# Editing a minibinder against a halobacterial UpsA domain-containing protein

The target is a UpsA domain-containing protein from Halobacteria.

Target sequence: MPVHLLVPMAGSPLSKRALEHACSMHPGARITVLYVVEDVEESYAARALVGADELEERGRERAEAVFEDARAIAEDHHVPIDTEIVVGKPAREIVAFAVDHDVDQIVVGSHGRSPMSRVLLGSVAQSVVRRAPVPVTVVR

Starting binder: SIELEVKEIVPVEFKSKKTGEMVKRETVILKQGSVSAEDDGGALVFVKLDKLEETLNNPKFKQLHGQQHVYQVFQEFFKLLNQ

Backbone model:
Amino acid sequence: MPVHLLVPMAGSPLSKRALEHACSMHPGARITVLYVVEDVEESYAARALVGADELEERGRERAEAVFEDARAIAEDHHVPIDTEIVVGKPAREIVAFAVDHDVDQIVVGSHGRSPMSRVLLGSVAQSVVRRAPVPVTVVR
Amino acid sequence: SIELEVKEIVPVEFKSKKTGEMVKRETVILKQGSVSAEDDGGALVFVKLDKLEETLNNPKFKQLHGQQHVYQVFQEFFKLLNQ
Repeated sequence: MPVHLLVPMAGSPLSKRALEHACSMHPGARITVLYVVEDVEESYAARALVGADELEERGRERAEAVFEDARAIAEDHHVPIDTEIVVGKPAREIVAFAVDHDVDQIVVGSHGRSPMSRVLLGSVAQSVVRRAPVPVTVVR
Repeated sequence: SIELEVKEIVPVEFKSKKTGEMVKRETVILKQGSVSAEDDGGALVFVKLDKLEETLNNPKFKQLHGQQHVYQVFQEFFKLLNQ
């Protein structure tokens, strides 16, 4: 079975660098790009202002834009990717997906570098590193 | 494949749901790629300490990072244990 890499993406330049790194790690790897749509129940105040249907549609539009970027990167590296959407809290859904689909390693972007050579992790990346049962590669 | 070496072993903190107290879990950080001390353009691979031996022996991890590099990490970790 091929090595399975999970690349959560949120449309930032850091997400794109994470995918570029994943595409370069191993030529035979299976790569899944995951977009997590925010849980609309936890955005209840926003739902009341704009409506649940509008929030979900905006999330899907963002996912499709991210996937277009991901496909362009994968094409440039001549590797296939899969794209998947899940709904919920980002770190929780990323870890759950990795367990449920036998992912071998998670590849995420970082916020930058510490002056003390420590990586400054965003809240999602930090939670993924803390909770994941598999190695997590953080790309700078 | 890209070079892989032990960078450090650090605690990663989380809050216990059972007690509400902050709990630390040891994590090994492996540096992937060649970088200068001031310009760190490589990637970091985070592996929990209690999963390190299992991970370094995993054929898929070896495929991702290169068998020779993973062997070097294993030797570096063994040296740290004997200090």

Every structure and binding effect described here comes from computational prediction, not from measurement.

1. What do S36->A and L44->Y do to the starting binder? Both sit in strands: S36 has no steady target contact, while L44 touches target V119 and R140 and pairs its backbone with target V138. Predicted binding is stronger, so this variant becomes the template, the design that receives further edits. Y44 keeps the same partners and binder F46 gains target M116, but the contacts don't reveal which edit helps.

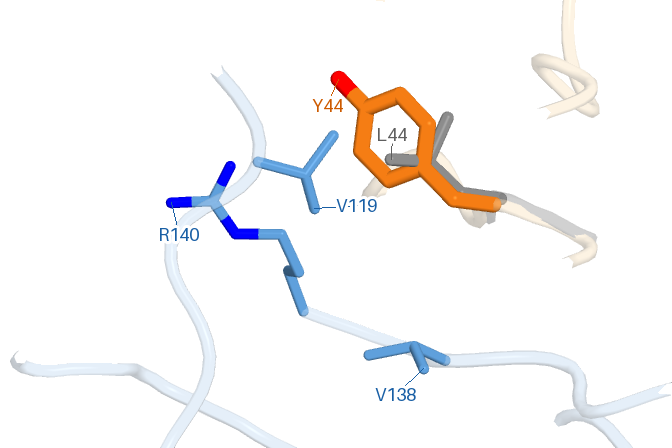
L44->Y beside target V119, V138 and R140, with the old side chain gray, the new one orange and target residues blue. Only one of the repeated predictions is pictured each time, with dashes for its possible hydrogen bonds; some don't hold up in repeat predictions, and the text doesn't count them.

2. How do G42->Y and K48->V fare, on the strand carrying binder Y44? G42 only grazes the target, while K48 hydrogen-bonds to the backbone of target V129, R130 and A132. The modelled interface deteriorates. Y42 gains a backbone bond with target R140, but valine cannot replace lysine's side-chain hydrogen bonds, probably the greater loss.

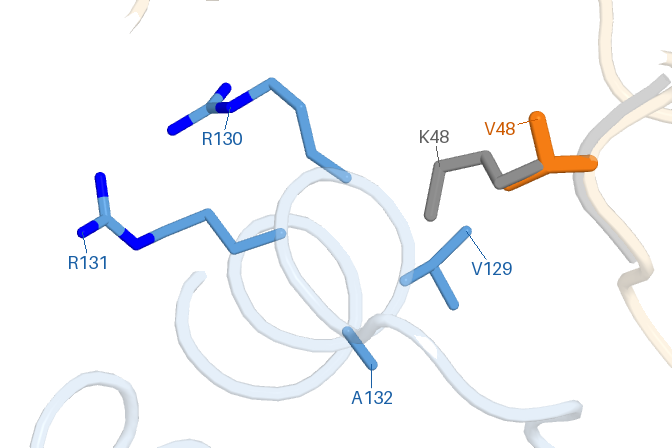
K48->V beside target V129, R130 and A132.

3. What follows from K17->R and Q32->G in loops, with K60->T in the second helix? K17 has no steady partner, Q32 hydrogen-bonds to target H21, and K60 touches target V3 and forms a salt bridge with target D104. Predicted binding is far weaker. T60 stays in contact, but the salt bridge and hydrogen bond vanish, and either could matter.

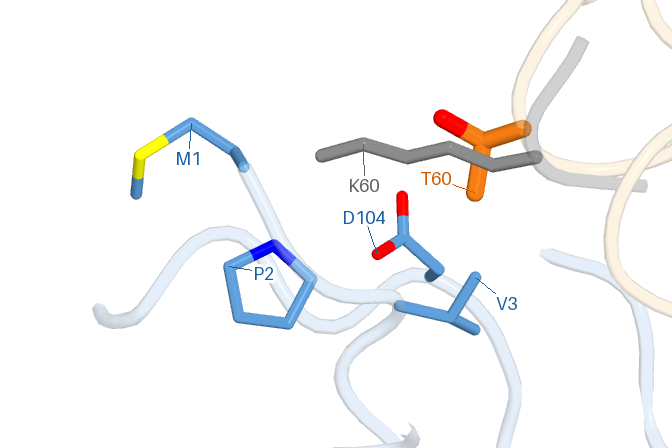
K60->T near target V3 and D104.

4. What about E8->Y, T55->I and L64->M? Strand residue E8 bonds with target S117 and R118; in the helices, T55 skims target P135 and L64 meets target V3, L5, M25 and Q105. The modelled interface improves greatly, making this the template. The binder shifts: Y8 disengages, I55 rests against target P135, and M64 meets target V3, H26, D104 and Q105. Binder D39 also gains a hydrogen bond to target H21. Flexible methionine may suit its partly polar surroundings, though no edit is tested alone.

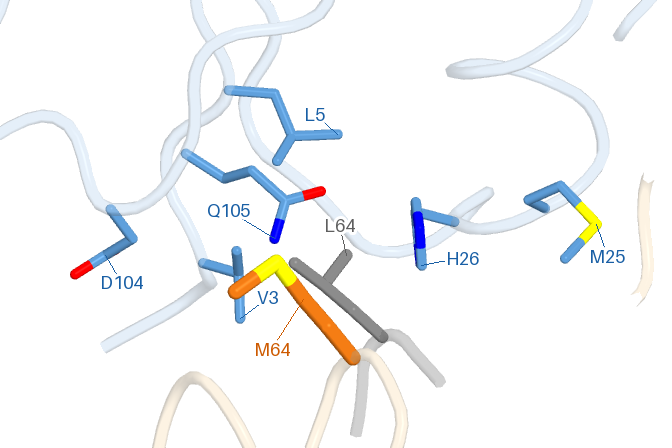
L64->M among target V3, L5, M25, H26, D104 and Q105.

5. How does the pairing strand respond to F46->R and V47->M? F46 lies against target V129 and V138 and bonds to the backbone of target V136, while V47 touches target P135. The variant is predicted to bind far worse and cannot be placed reliably on the target. Putting a charge among valines is a plausible cause.

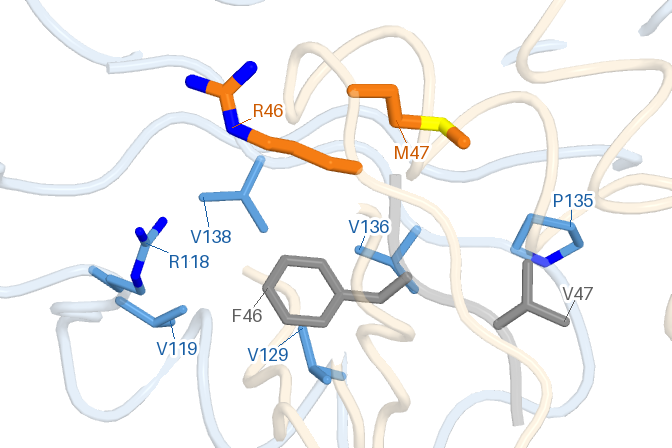
F46->R and V47->M with target V129, P135, V136 and V138.

6. Do I2->L and I55->T make a difference? I2, in the N-terminal loop, pairs its backbone with target L121 and touches target S123 and Q126; I55 contacts target P135. Predicted binding is about the same, and the template stays. L2 loses its contacts and T55 only brushes the proline, suggesting that neither isoleucine is essential.

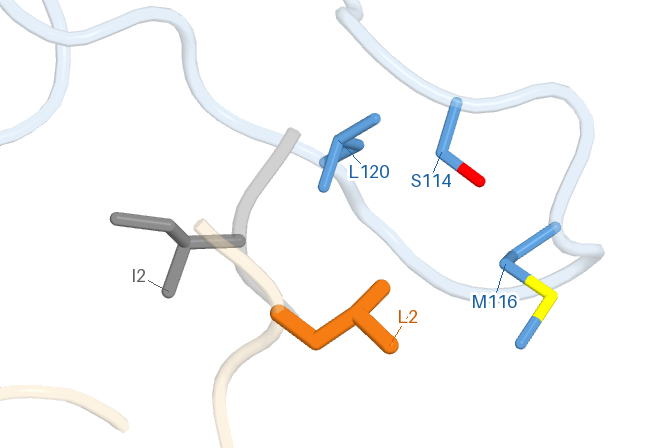
I2->L with target S114, M116 and L120.

7. What if I2->L comes with Y44->L instead? In the template, I2 lies along target L121, S123 and Q126, and Y44 touches target R140 while pairing with target V138. The edits are predicted to be tolerated, without advantage, and are not kept. This time L2 retains its contacts, and L44 adds target M116, so the aromatic ring seems dispensable.

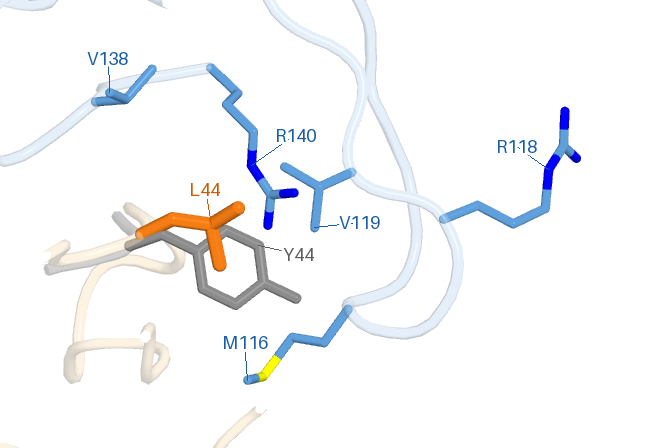
Y44->L beside target M116, V138 and R140.

8. What happens with V45->H and V47->T in the pairing strand? V45 lightly touches target V136 and T137, and V47 sits against target P135. Predicted binding is weaker. H45 hydrogen-bonds to target T137, but T47 hardly reaches the proline, and binder A43 and D39 lose their contacts. More polar side chains may seat this strand less well.

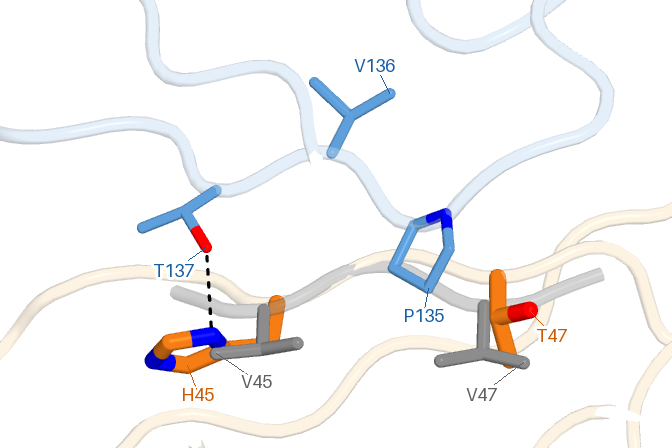
V45->H and V47->T along target P135, V136 and T137.

9. Where do Y44->V and Q63->K lead? The Y44 side chain meets target R140, and Q63, in the second helix, meets target V3. This variant is predicted to bind worse. V44 keeps the backbone pairing and adds target V119, but K63 disengages and binder H65 loses its hydrogen bond to target Q105, hinting that the cost lies in the helix.

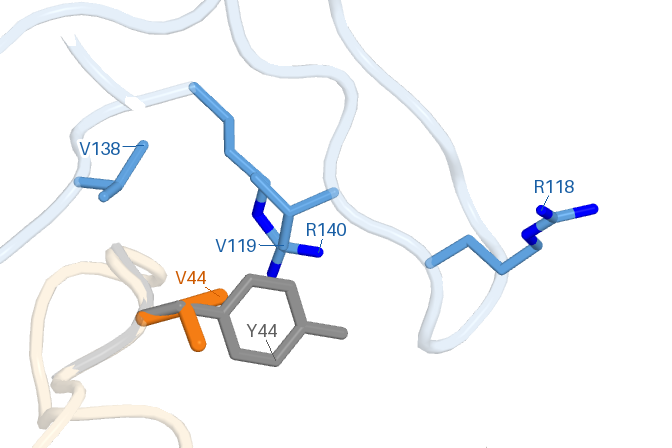
Y44->V beside target V119, V138 and R140.

10. What is the effect of K48->Y with M64->S? K48 hydrogen-bonds to the backbone of target R130, and M64 sits among target V3, H26, D104 and Q105. The pair is predicted to be severely damaging, and no dependable binding position emerges. Serine is probably too small to stand in for methionine, and tyrosine lacks lysine's flexible, charged tip.

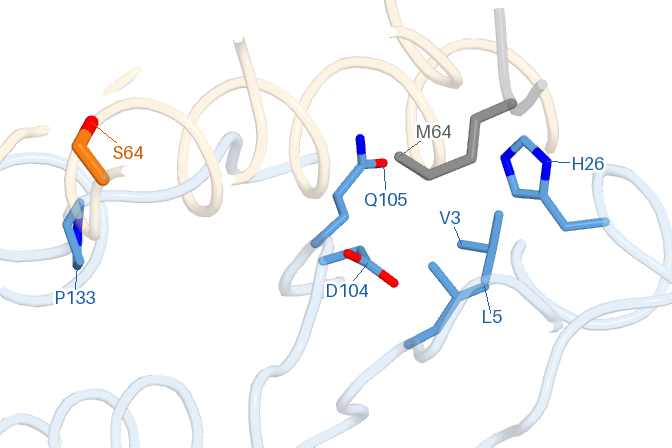
M64->S with target V3, H26, D104 and Q105.

11. How do I9->F, D40->L and K60->Q compare with the template? Strand residue I9 has no steady partner, loop residue D40 grazes target M25, and K60 engages target M1, P2, V3 and D104. The modelled interface deteriorates. F9 and L40 add no contacts. Q60 hydrogen-bonds to target P2 and D104 but cannot form the salt bridge, so the charge appears to matter.

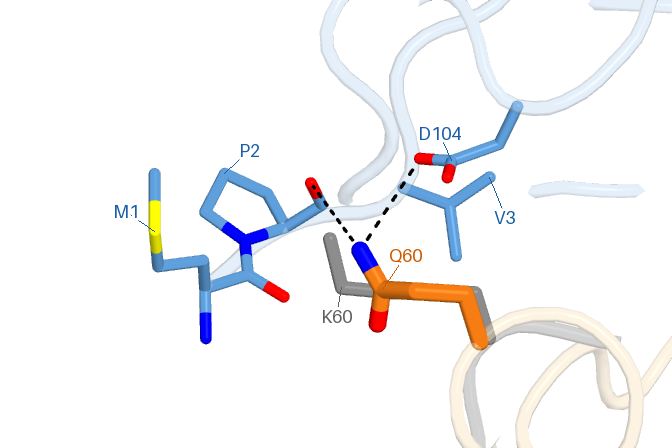
K60->Q near target M1, P2, V3 and D104.

12. What comes of E3->V and A43->L? Loop residue E3 touches target L120, and A43, in the pairing strand, faces target H21 and V139. Predicted binding is much weaker. Binder V3 keeps its contact and L43 adds target T137, yet binder D39 loses its bond to target H21. The larger side chain may crowd that spot.

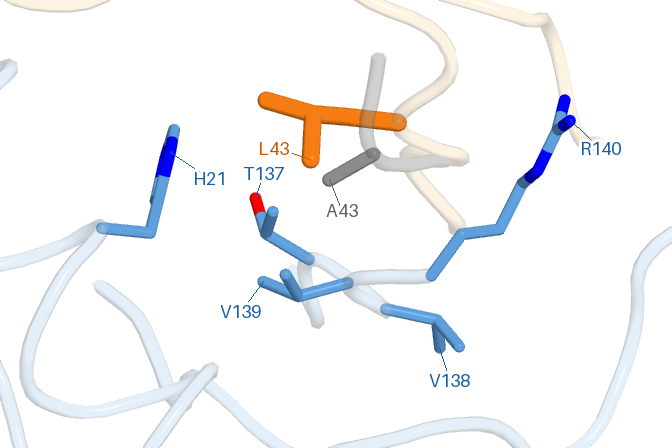
A43->L beside target H21, T137 and V139.

13. And V28->W, A43->F and Y44->E together? V28, in the second strand, has no steady partner; A43 touches target H21 and V139, and Y44 target R140. The modelled interface deteriorates sharply. Although E44 forms a salt bridge with that arginine, the binder shifts and its D39 again loses target H21. Bulk at binder position 43 is a likely contributor.

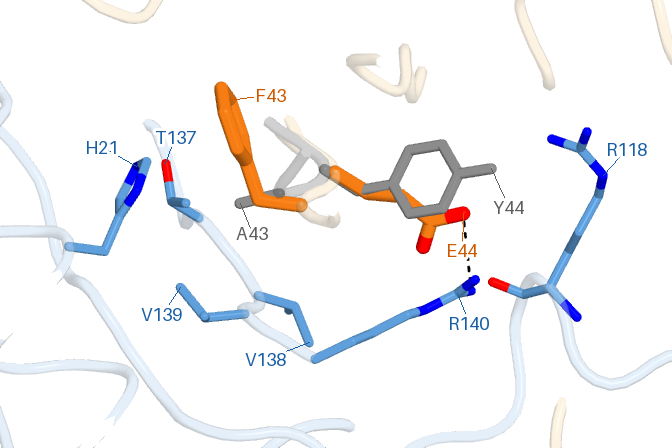
Y44->E and A43->F with target H21, T137, V139 and R140.

14. What do I2->M, I9->E and A43->T bring? I2 meets target L121, S123 and Q126, I9 has no lasting contact, and A43 meets target H21 and V139. The design is predicted to bind worse. M2 keeps its backbone bond, E9 finds no partner, and T43 makes only glancing contact. Branched threonine may fit less neatly than alanine.

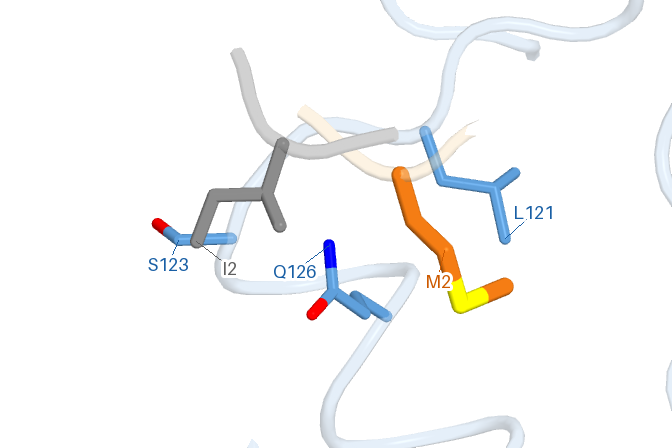
I2->M near target L121, S123 and Q126.

15. What does L30->F do alongside Y44->L? L30, in the second strand, has no steady contact, while Y44 touches target R140 and pairs with target V138. The combination is predicted to be advantageous and becomes the template. F30 and L44 both reach target V119, and L44 and binder E26 meet target M116. Since Y44->L brought no gain in variant 7, the benefit may come from F30, alone or with L44, covering this hydrophobic loop.

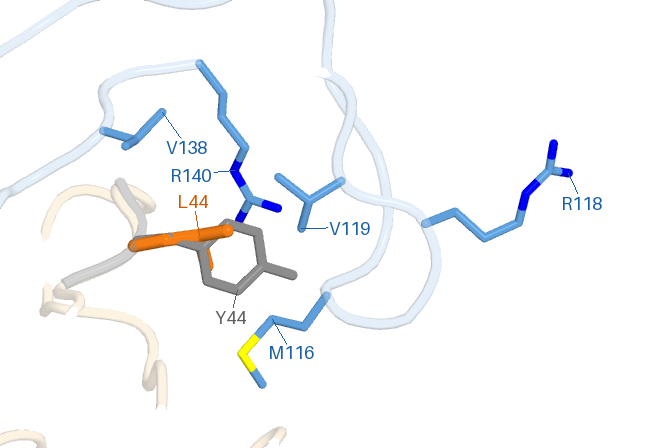
Y44->L among target M116, V119, V138 and R140.

16. How do E26->L and Q63->W play out? Strand residue E26 touches target M116, and Q63 touches target V3. Predicted binding is far weaker. L26 loses contact, W63 sits against target P135 instead, and binder K48 loses its bond to target R130. The large ring may disturb how the helix sits, though the two edits cannot be separated.

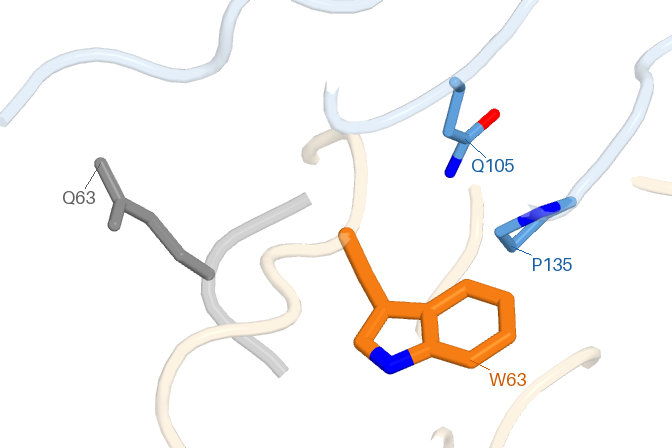
Q63->W with target Q105 and P135.

17. What changes with K48->L and Q63->M? K48 bonds to the backbone of target R130, and Q63 rests against target V3. These edits are predicted to be damaging. L48 touches the arginine without hydrogen-bonding to it, and M63 has no steady partner. Hydrophobic contact seems a poor substitute for lysine's bond.

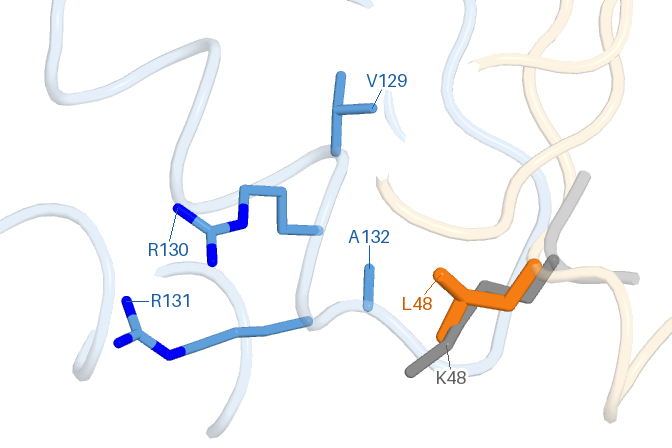
K48->L beside target V129, R130, R131 and A132.

18. What results from E26->D, A43->S and L44->H? E26 touches target M116, A43 target H21 and V139, and L44 target M116, V119 and R140. The variant is predicted to bind much worse. D26 disengages, S43 keeps only target V139, H44 keeps only its backbone pairing, and binder I2 lets go too. Uncovering the target's hydrophobic loop probably contributes.

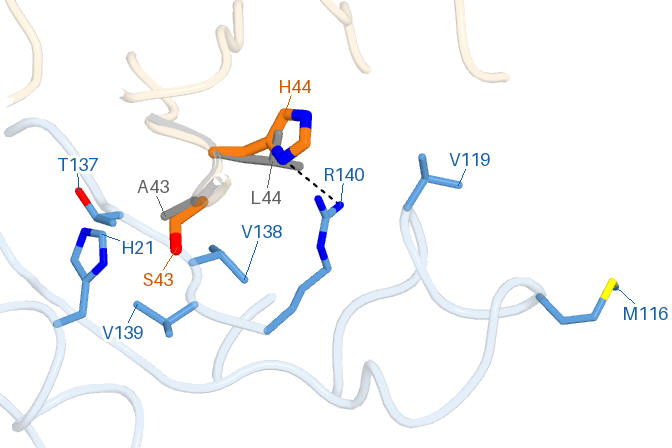
L44->H and A43->S with target H21, M116, V119, V139 and R140.

19. Do the helix edits K51->Y and H65->W alter the picture? K51 skims target P133, and H65 hydrogen-bonds to target Q105. Predicted binding is essentially unchanged, so the template stands. Y51 settles against target P133 and W65 against target H26, Q105 and P135, but the added contact may only offset losses such as the hydrogen bond.

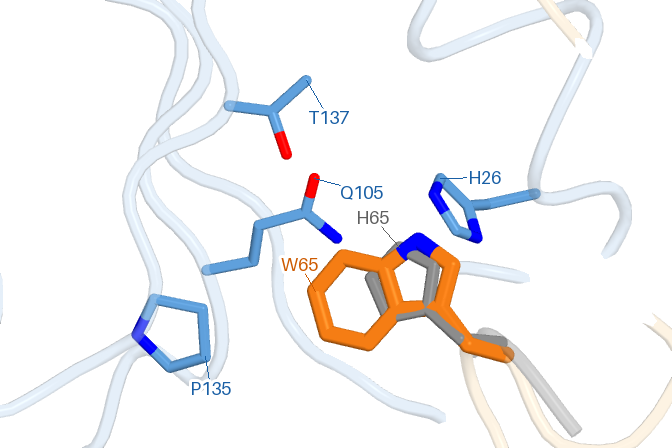
H65->W among target H26, Q105, P135 and T137.

The best design overall is variant 15, predicted to bind far better than the start, with a confidently modelled interface. It carries E8->Y, L30->F, S36->A, T55->I and L64->M, with position 44 back to leucine.

Final binder: SIELEVKYIVPVEFKSKKTGEMVKRETVIFKQGSVAAEDDGGALVFVKLDKLEEILNNPKFKQMHGQQHVYQVFQEFFKLLNQ

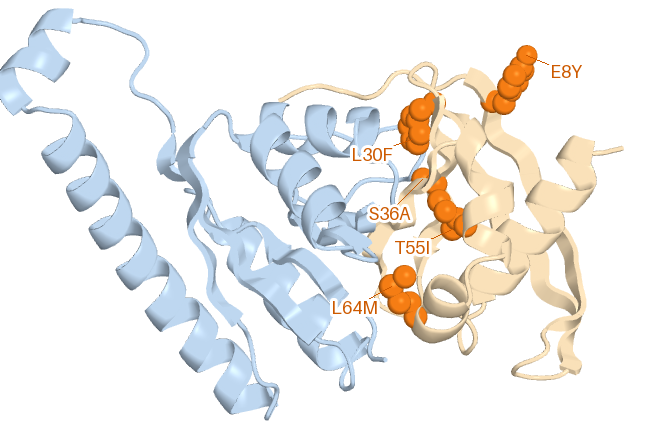
The final complex, with the target pale blue, the binder pale orange and side chains that differ from the start as orange spheres.

What does this target want from a binder? Because edits came in groups, preferences at single positions are inferences. The predictions favor a strand whose backbone pairs with target V136 and V138 through binder positions 46 and 44. Along it they favor a small alanine at 43, leucine or tyrosine at 44, and hydrophobic F46 and V47, followed by K48 to hydrogen-bond with the backbone of target R130.

Around that strand, they favor binder F30 with L44 over the target's M116 and V119 loop. The binder's second helix does best with positive K60 opposite target D104, Q63 against target V3, and long, flexible M64 beside target H26 and Q105. Binder positions 2, 51, 55 and 65 appear more forgiving.

The changes to avoid in the binder are enlarging A43, making the strand's hydrophobic residues polar or charged, shrinking M64, and replacing K48, K60 or Q63. In these models, a new hydrogen bond or salt bridge does not make up for disturbing that core.